Interviewer: Which surface of the target does this minibinder cover?

Designer: It covers a strand edge and the neighboring helices of HypA, a hydrogenase maturation factor from Betaproteobacteria. All structures and binding effects here are predicted from modelled interfaces, not measured.

Interviewer: The target sequence is: MHELSLAENVIRIVESAAQRAKAQRVSRVRLAIGALAHVDADTLQFCCTLAARQTLLAEAQFEIEQTPGRAHCASCQLDVELNQIGFPCPHCGGFELQVIAGEEMQVLEITVA

The 73-residue binder starts as: QKEFKIPINGKITPENMKAYIAPVLIRIYLSVKDKEEFEQITDALHDAYGKKSDDEEEKEYFKLVAEILAPLL

Predicted starting complex, target first:
């Protein structure tokens, strides 16, 4: 249930910020998902819309962006970009990869009234 | 109505994530018109976790909470 739990965490972060700003509603939320975060963007969007019911975000639009993943390839001794979990090193085709970035999700920005 | 943007830059990581789904289900329950709408939504959520999730314990918890709430409508 990653996407539903993620959505609840998004709602809590956004509501806290909107309340501090004394906003009456949130109309837009920008989210970033790391490419290696094991999260399906379409499912997350659906979950956010449902989790927002009965909150300041009830009518908000959720915009989800992907950020690139990065890993260190032990075979090449290079840092490479990975945009899908389980894919091989794009330089050598090896699987000796250690993820160094792209596993996080971030609430970037909200639009309020 | 004037709108303005607020930068947040709030990170959610596996280490800091709180995993409470019951509040979400309660808000859905409070927002629907009847039991049929509630069940349509909870079925859609369950189907969205289809072959992509193998966390059976969380799926069972989700199903149990939905089964408790649905008859109250």
């Amino acid at each position: 249930m990653h996407e539903l739990s993620l959505a609840e965490n998004v709602i809590r972060i956004v509501e806290s910020a909107a309340q501090r700003a004394k906003a009456q509603r949130v109309s837009r939320v920008r989210l970033a998902i790391g490419a290696l975060a094991h999260v399906d963007a379409d499912t997350l969007q659906f979950c956010c819309t449902l989790a927002a019911r009965q909150t300041l975000l009830a009518e908000a639009q959720f915009e989800i962006e992907q950020t690139p993943g990065r890993a260190h390839c032990a075979s090449c001794q290079l840092d490479v970009e990975l945009n899908q979990i389980g894919f091989p090193c794009p330089h050598c085709g090896g699987f000796e990869l250690q993820v160094i970035a792209g596993e996080e999700m971030q609430v970037l920005e909200i639009t309020v009234a | 109505q004037k709108e303005f943007k607020i930068p947040i830059n709030g990170k959610i990581t596996p280490e800091n994530m709180k995993a409470y789904i019951a509040p979400v289900l309660i808000r859905i329950y409070l927002s629907v018109k009847d039991k049929e709408e509630f069940e349509q939504i909870t079925d859609a959520l369950h189907d969205a976790y289809g072959k992509k999730s193998d966390d059976e314990e969380e799926k069972e918890y989700f199903k149990l909470v939905a089964e408790i709430l649905a008859p109250l409508l």

Would you expect swapping binder isoleucine 12 to serine and alanine 48 to tryptophan to help engagement?

Designer: Ile12 rests against target Asn9, Val10, Ile13 and Met105, while Ala48 grazes target Thr43. No, the pair should hinder engagement severely. No reliable bound arrangement emerges. Lost hydrophobic packing or added bulk could be responsible.

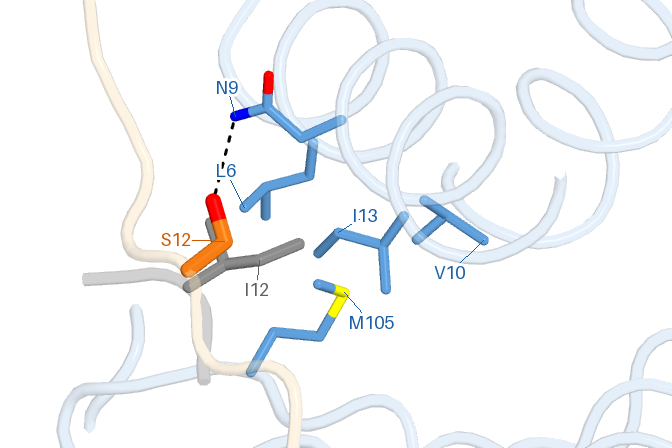
Isoleucine 12 to serine, with the old side chain gray, the new one orange, and target residues including Val10, Ile13 and Met105 blue. Dashes in these pictures mark polar contacts in a single prediction; a bond that most other predictions lack is treated as absent in the text.

Interviewer: Up, down, or flat: binding after isoleucine 6 to lysine?

Designer: Ile6 pairs its backbone with target Ile110 and packs against Ile110 and Val112. Predicted binding goes sharply down. The binder shifts, leaving Lys6 against target Ala17 and near the positive Arg20. A charge probably suits this hydrophobic site poorly.

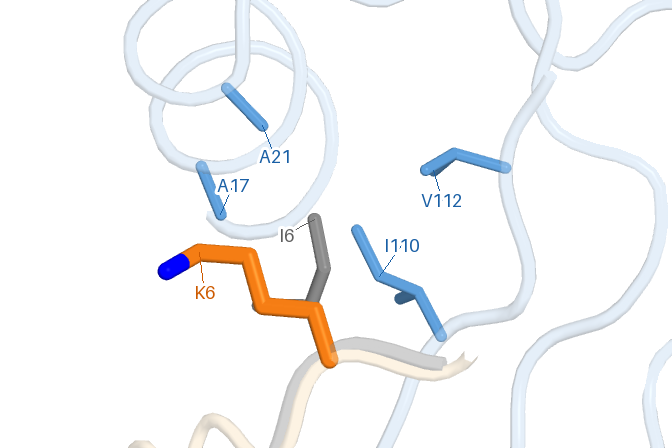
Isoleucine 6 to lysine, near target Ala17, Ile110 and Val112.

Interviewer: Tell me what lysine 5 to glutamate, glycine 10 to glutamate and tyrosine 49 to phenylalanine do to affinity.

Designer: Lys5 touches target Glu109, Gly10 pairs with target Val107's backbone, and Tyr49 meets target Met1. Together the swaps raise predicted affinity, and all three carry forward. Glu10 keeps the backbone bond and adds packing against target Ile13, which may help. However, Glu5 sits near the like-charged target Glu109, and Phe49 only brushes target His2 and Leu4. No single swap can take the credit.

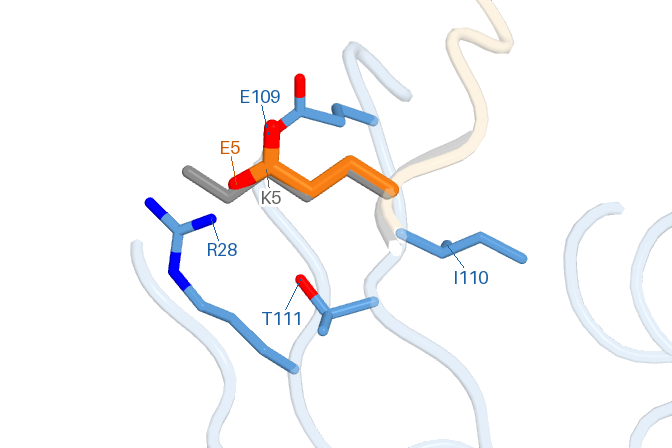
Lysine 5 to glutamate, near target Arg28, Glu109 and Thr111.

Interviewer: Does binding rise after arginine 27 to glutamate?

Designer: Arg27, on the binder's first helix, forms a salt bridge with target Glu8 and hydrogen bonds to the backbone of target Ala51 and Arg53. No, predicted binding falls steeply. The variant finds no dependable placement, plausibly because attraction to Glu8 becomes repulsion.

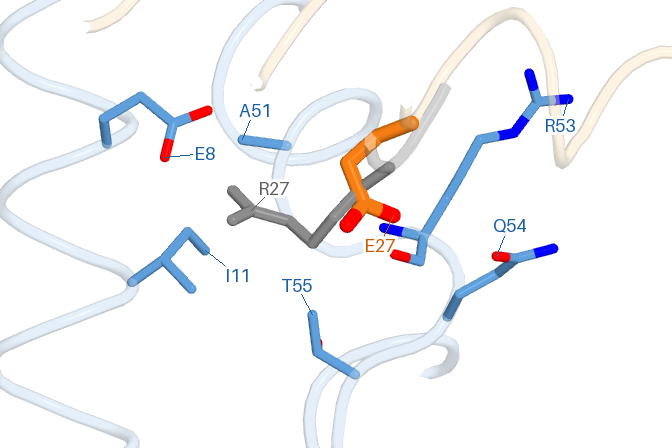
Arginine 27 to glutamate, near target Glu8, Ala51 and Arg53.

Interviewer: Where does a variant with glutamate 10 to arginine and serine 31 to asparagine land relative to the best design so far?

Designer: Glu10 lies against target Ile13, and Ser31 hydrogen bonds to target Arg53. It lands far below in the predictions. With no trustworthy complex to inspect, I cannot tell which swap is responsible.

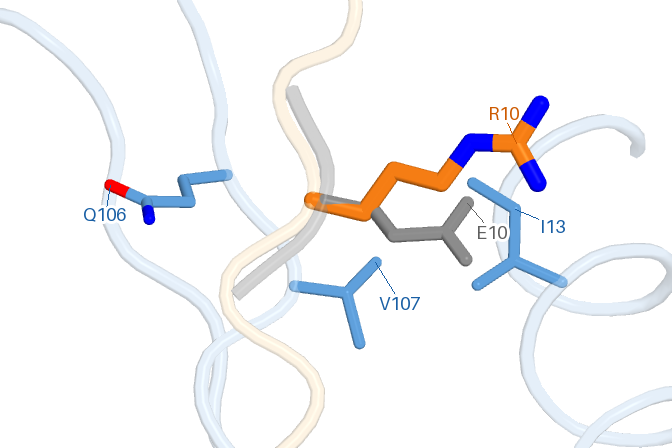
Glutamate 10 to arginine, near target Ile13, Gln106 and Val107.

Interviewer: Would you expect phenylalanine 49 to alanine to help?

Designer: Phe49, in a binder loop, skims target His2 and Leu4. No, this should hinder engagement. Ala49 touches target Met1, while binder Tyr20 loses contact with target Arg12. The ring may support the surrounding structure more than its light contacts suggest.

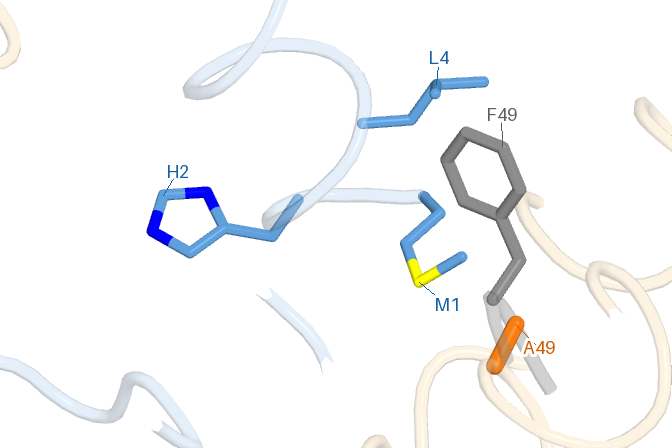
Phenylalanine 49 to alanine, near target Met1, His2 and Leu4.

Interviewer: Is binding up, down, or flat after glutamate 10 to phenylalanine and lysine 52 to arginine?

Designer: Glu10 meets target Ile13 and Val107, and Lys52 forms a salt bridge with target Asp40. The prediction is down. Phe10 keeps both contacts, but Arg52 leaves Asp40 and only grazes target His2 and Glu3. The missing bridge may matter, though neither swap is isolated.

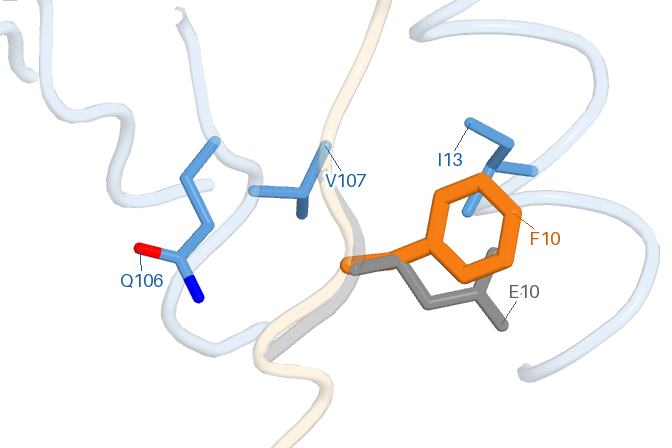
Glutamate 10 to phenylalanine, near target Ile13, Gln106 and Val107.

Interviewer: Tell me how glutamate 10 to glutamine and glutamate 58 to arginine affect affinity.

Designer: Glu10 has those same partners, while Glu58, on the binder's third helix, hydrogen bonds to target Ser5. They lower predicted affinity. Gln10 preserves its contacts, but Arg58 has no lasting partner, and binder Phe62 loses target Leu4. That suggests a looser hold on the target's first helix.

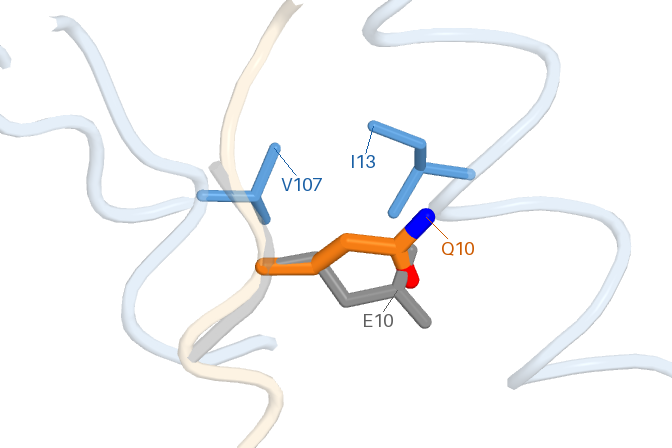
Glutamate 10 to glutamine, near target Ile13 and Val107.

Interviewer: Determine whether binding rises after lysine 18 to aspartate and isoleucine 21 to asparagine.

Designer: Both sit on the binder's first helix, where Lys18 makes a backbone hydrogen bond to target Asn9 and Ile21 leans on target Leu4. No, computed binding falls sharply. Asp18 has no stable contact, while Asn21 still meets Leu4 and hydrogen bonds to target Ser5. That bond may not repay the loss at Asn9 and the cost of placing a polar group against leucine.

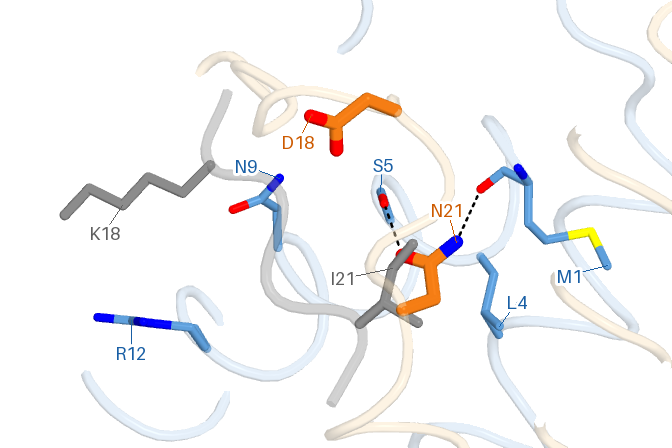
Isoleucine 21 to asparagine and lysine 18 to aspartate, near target Leu4, Ser5 and Asn9.

Interviewer: Where does lysine 18 to glutamine land?

Designer: Lys18 again starts with its backbone bond to target Asn9. The variant is predicted to be on par with the best design so far, and is not kept. Gln18 makes the same bond, which apparently does not need lysine's charge.

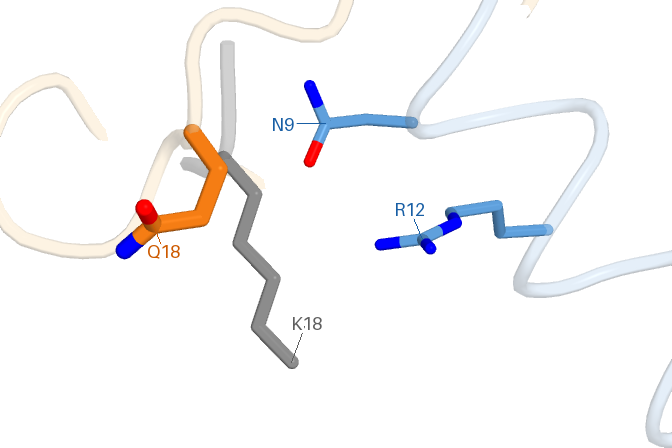
Lysine 18 to glutamine, near target Asn9 and Arg12.

Interviewer: Would you expect phenylalanine 4 to tyrosine to help?

Designer: Phe4, on the binder's first strand, lies against target Val112 and pairs with its backbone. Yes, this should help, and it carries forward. Tyr4 keeps both interactions, while binder Ile12 trades target Ile13 for packing along Met105, Gln106 and Val107. The added hydroxyl shows no target partner, so the benefit may be indirect.

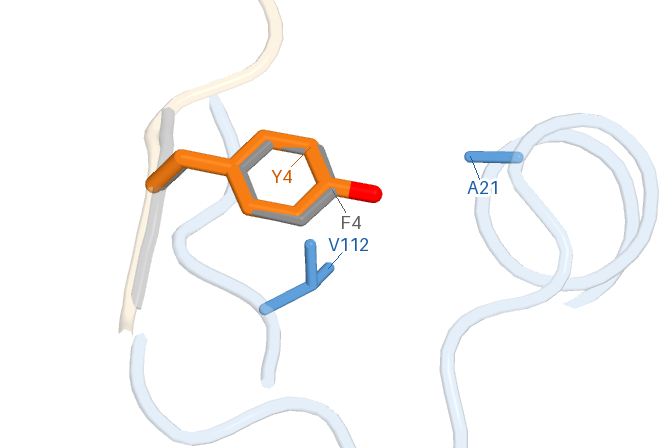
Phenylalanine 4 to tyrosine, near target Ala21 and Val112.

Interviewer: Up, down, or flat after isoleucine 12 to leucine and glutamate 15 to methionine?

Designer: In this binder loop, Ile12 nestles between target Leu6, Asn9 and Val10 and the strand from Met105 to Val107. Glu15 hydrogen bonds to target Asn9 and forms a salt bridge with target Arg12. Predicted binding goes up, and both swaps stay. Leu12 retains all those neighbors except Leu6. Met15 gives up both polar links but still lies along target Glu8, Asn9 and Arg12, and binder Pro14 gains target His2. A better nonpolar fit may outweigh the lost bridge, though the swaps' contributions cannot be separated.

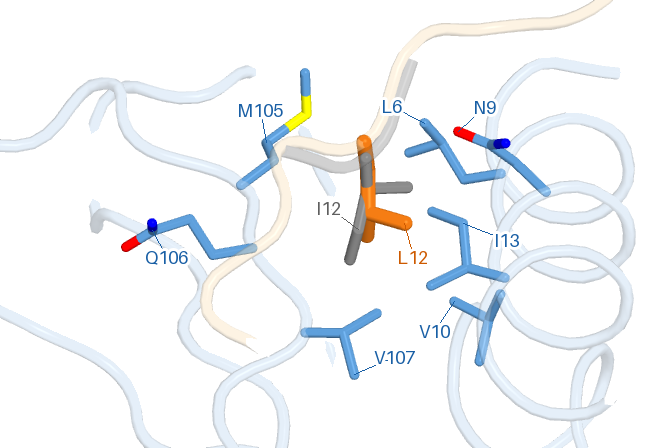
Isoleucine 12 to leucine, near target Asn9, Val10, Met105 and Val107.

Interviewer: What do isoleucine 6 to tyrosine and tyrosine 20 to tryptophan do to affinity?

Designer: Ile6 contacts target Ile110 and Val112. Tyr20 lies over target Leu4, Ser5 and Glu8 and hydrogen bonds to Met1's backbone. The swaps lower expected affinity. Tyr6 reaches target Ala17 and Ala21 but loses Val112, while Trp20 touches Met1 without the hydrogen bond. The new contacts seem a poor exchange for the old.

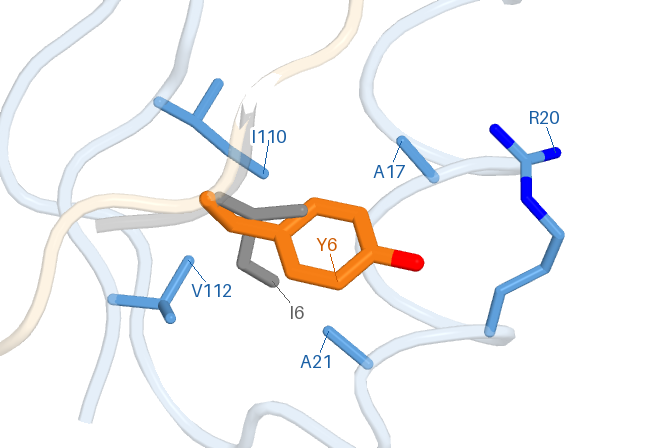
Isoleucine 6 to tyrosine, near target Ala17, Ala21, Ile110 and Val112.

Interviewer: Does binding rise after glutamate 10 to glycine and arginine 27 to lysine?

Designer: Glu10 covers target Ile13, while Arg27 links target Glu8 and Ala51 and lies along the target loop from Arg53 to Thr55. No, predicted binding falls a long way. Gly10 loses Ile13. Lys27 keeps both links but loses packing against target Gln54, and binder Tyr20 loses its bond to target Met1. Reduced packing and glycine's flexibility could both contribute.

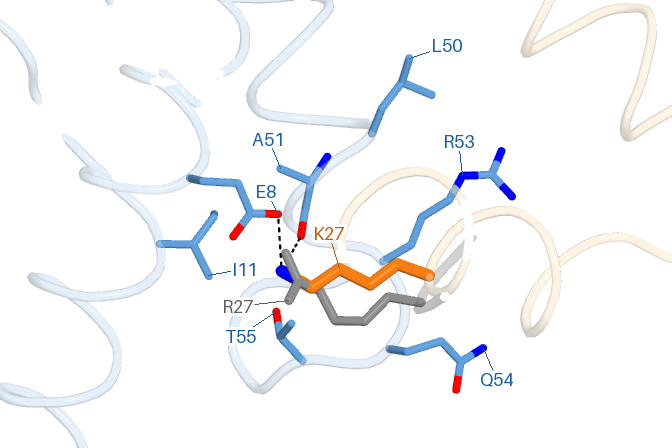
Arginine 27 to lysine, near target Glu8, Ala51 and Gln54.

Interviewer: Where does arginine 27 to valine land against the best design so far?

Designer: Arg27 spans target Glu8, Ala51 and that loop. The prediction puts this variant far below. Val27 touches only target Arg53, and binder Val24 loses Ala51. A short, nonpolar side chain presumably cannot replace the polar network.

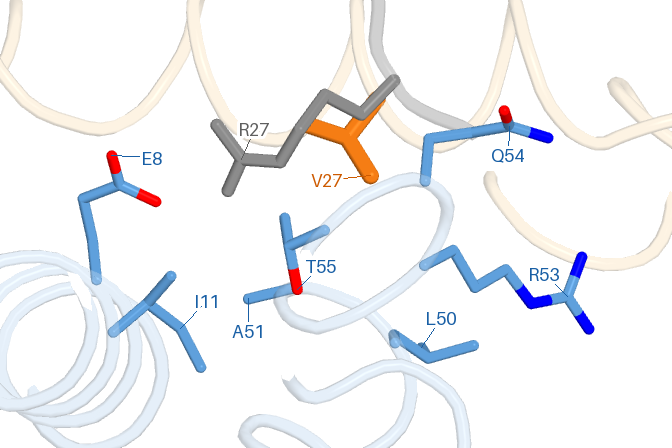
Arginine 27 to valine, near target Glu8, Ala51 and Arg53.

Interviewer: Would you expect isoleucine 6 to tryptophan to help?

Designer: Ile6 sits against target Ile110 and Val112. No, it should hinder engagement. Trp6 keeps the backbone pairing and reaches target Ala21, but loses Val112, as lysine and tyrosine do. The site seems to reward shape as well as hydrophobicity.

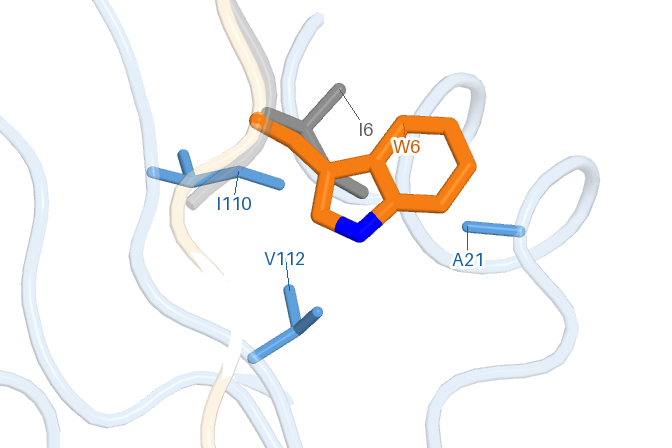
Isoleucine 6 to tryptophan, near target Ala21, Ile110 and Val112.

Interviewer: Up, down, or flat after tyrosine 20 to leucine and valine 24 to tyrosine?

Designer: Tyr20 bonds to target Met1 and covers Leu4, while Val24 fits among target Leu4, Glu8 and Ala51. Modelled binding goes far down. Leu20 loses Met1 and Leu4. Tyr24 adds a hydrogen bond to target Cys47's backbone, but binder Ala19 loses its bond to target Arg12, and binder Arg27 loses target Thr55. Redistributing bulk may disturb how this helix sits.

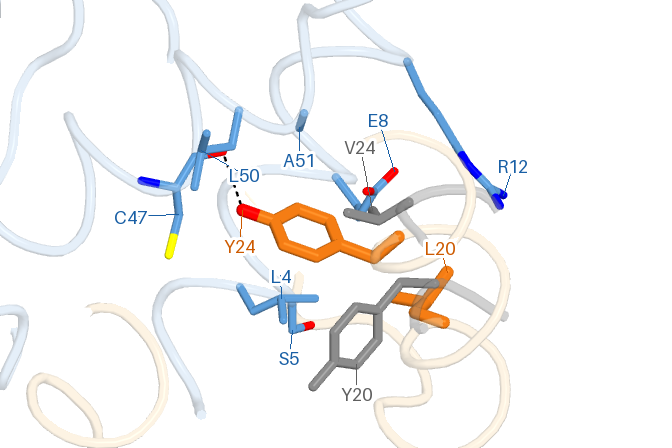
Valine 24 to tyrosine and tyrosine 20 to leucine, near target Leu4, Glu8, Cys47 and Ala51.

Interviewer: Tell me what arginine 27 to tyrosine does to affinity.

Designer: Arg27 holds target Glu8 by charge and target Ala51 by a hydrogen bond. The swap greatly lowers predicted affinity. No convincing complex emerges, probably because a neutral, rigid ring lacks arginine's charge and flexible reach.

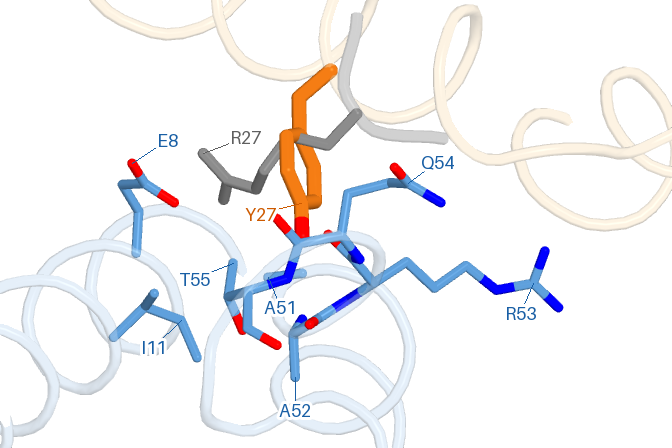
Arginine 27 to tyrosine, laid onto the earlier design's pose near target Glu8, Ala51 and Arg53.

Interviewer: Which design is best overall?

Designer: The one carrying Tyr4, Glu5, Glu10, Leu12, Met15 and Phe49. It is predicted to bind far better than the start, with a confidently modelled interface.

Its sequence is: QKEYEIPINEKLTPMNMKAYIAPVLIRIYLSVKDKEEFEQITDALHDAFGKKSDDEEEKEYFKLVAEILAPLL

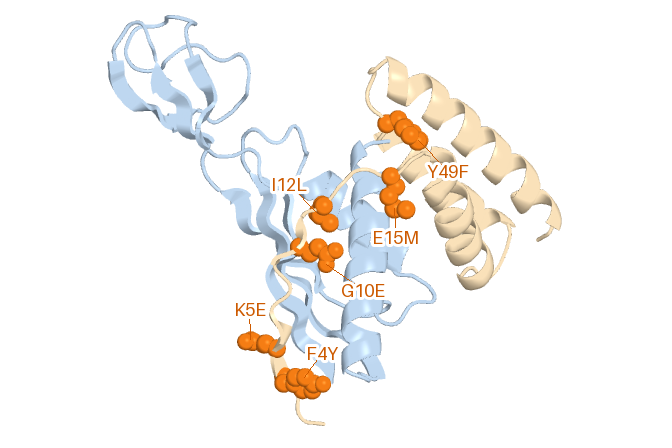
The whole final complex, with the target pale blue, the binder pale orange, and side chains that differ from the start as orange spheres.

Interviewer: What does this target want from a binder?

Designer: The predictions favor backbone pairing along the target strand from Met105 to Val112, supported by well-fitted side chains. On the binder, that means tyrosine at 4 and compact, hydrophobic isoleucine at 6. Glu10 against target Ile13, and nonpolar Leu12 and Met15 along the target's first helix, are also favored, though only as parts of combined swaps.

On the binder's first helix, the clearest preference is arginine at 27, joining target Glu8 to the backbone of Ala51. Paired swaps also suggest keeping Tyr20, hydrophobic Ile21 and small Val24. Position 18 accepts glutamine, while loop position 49 prefers phenylalanine to alanine.

The predictions argue against lysine or large rings at 6, and against acidic, short or aromatic replacements at 27. They also caution against gaining a new contact at the expense of the packing around it.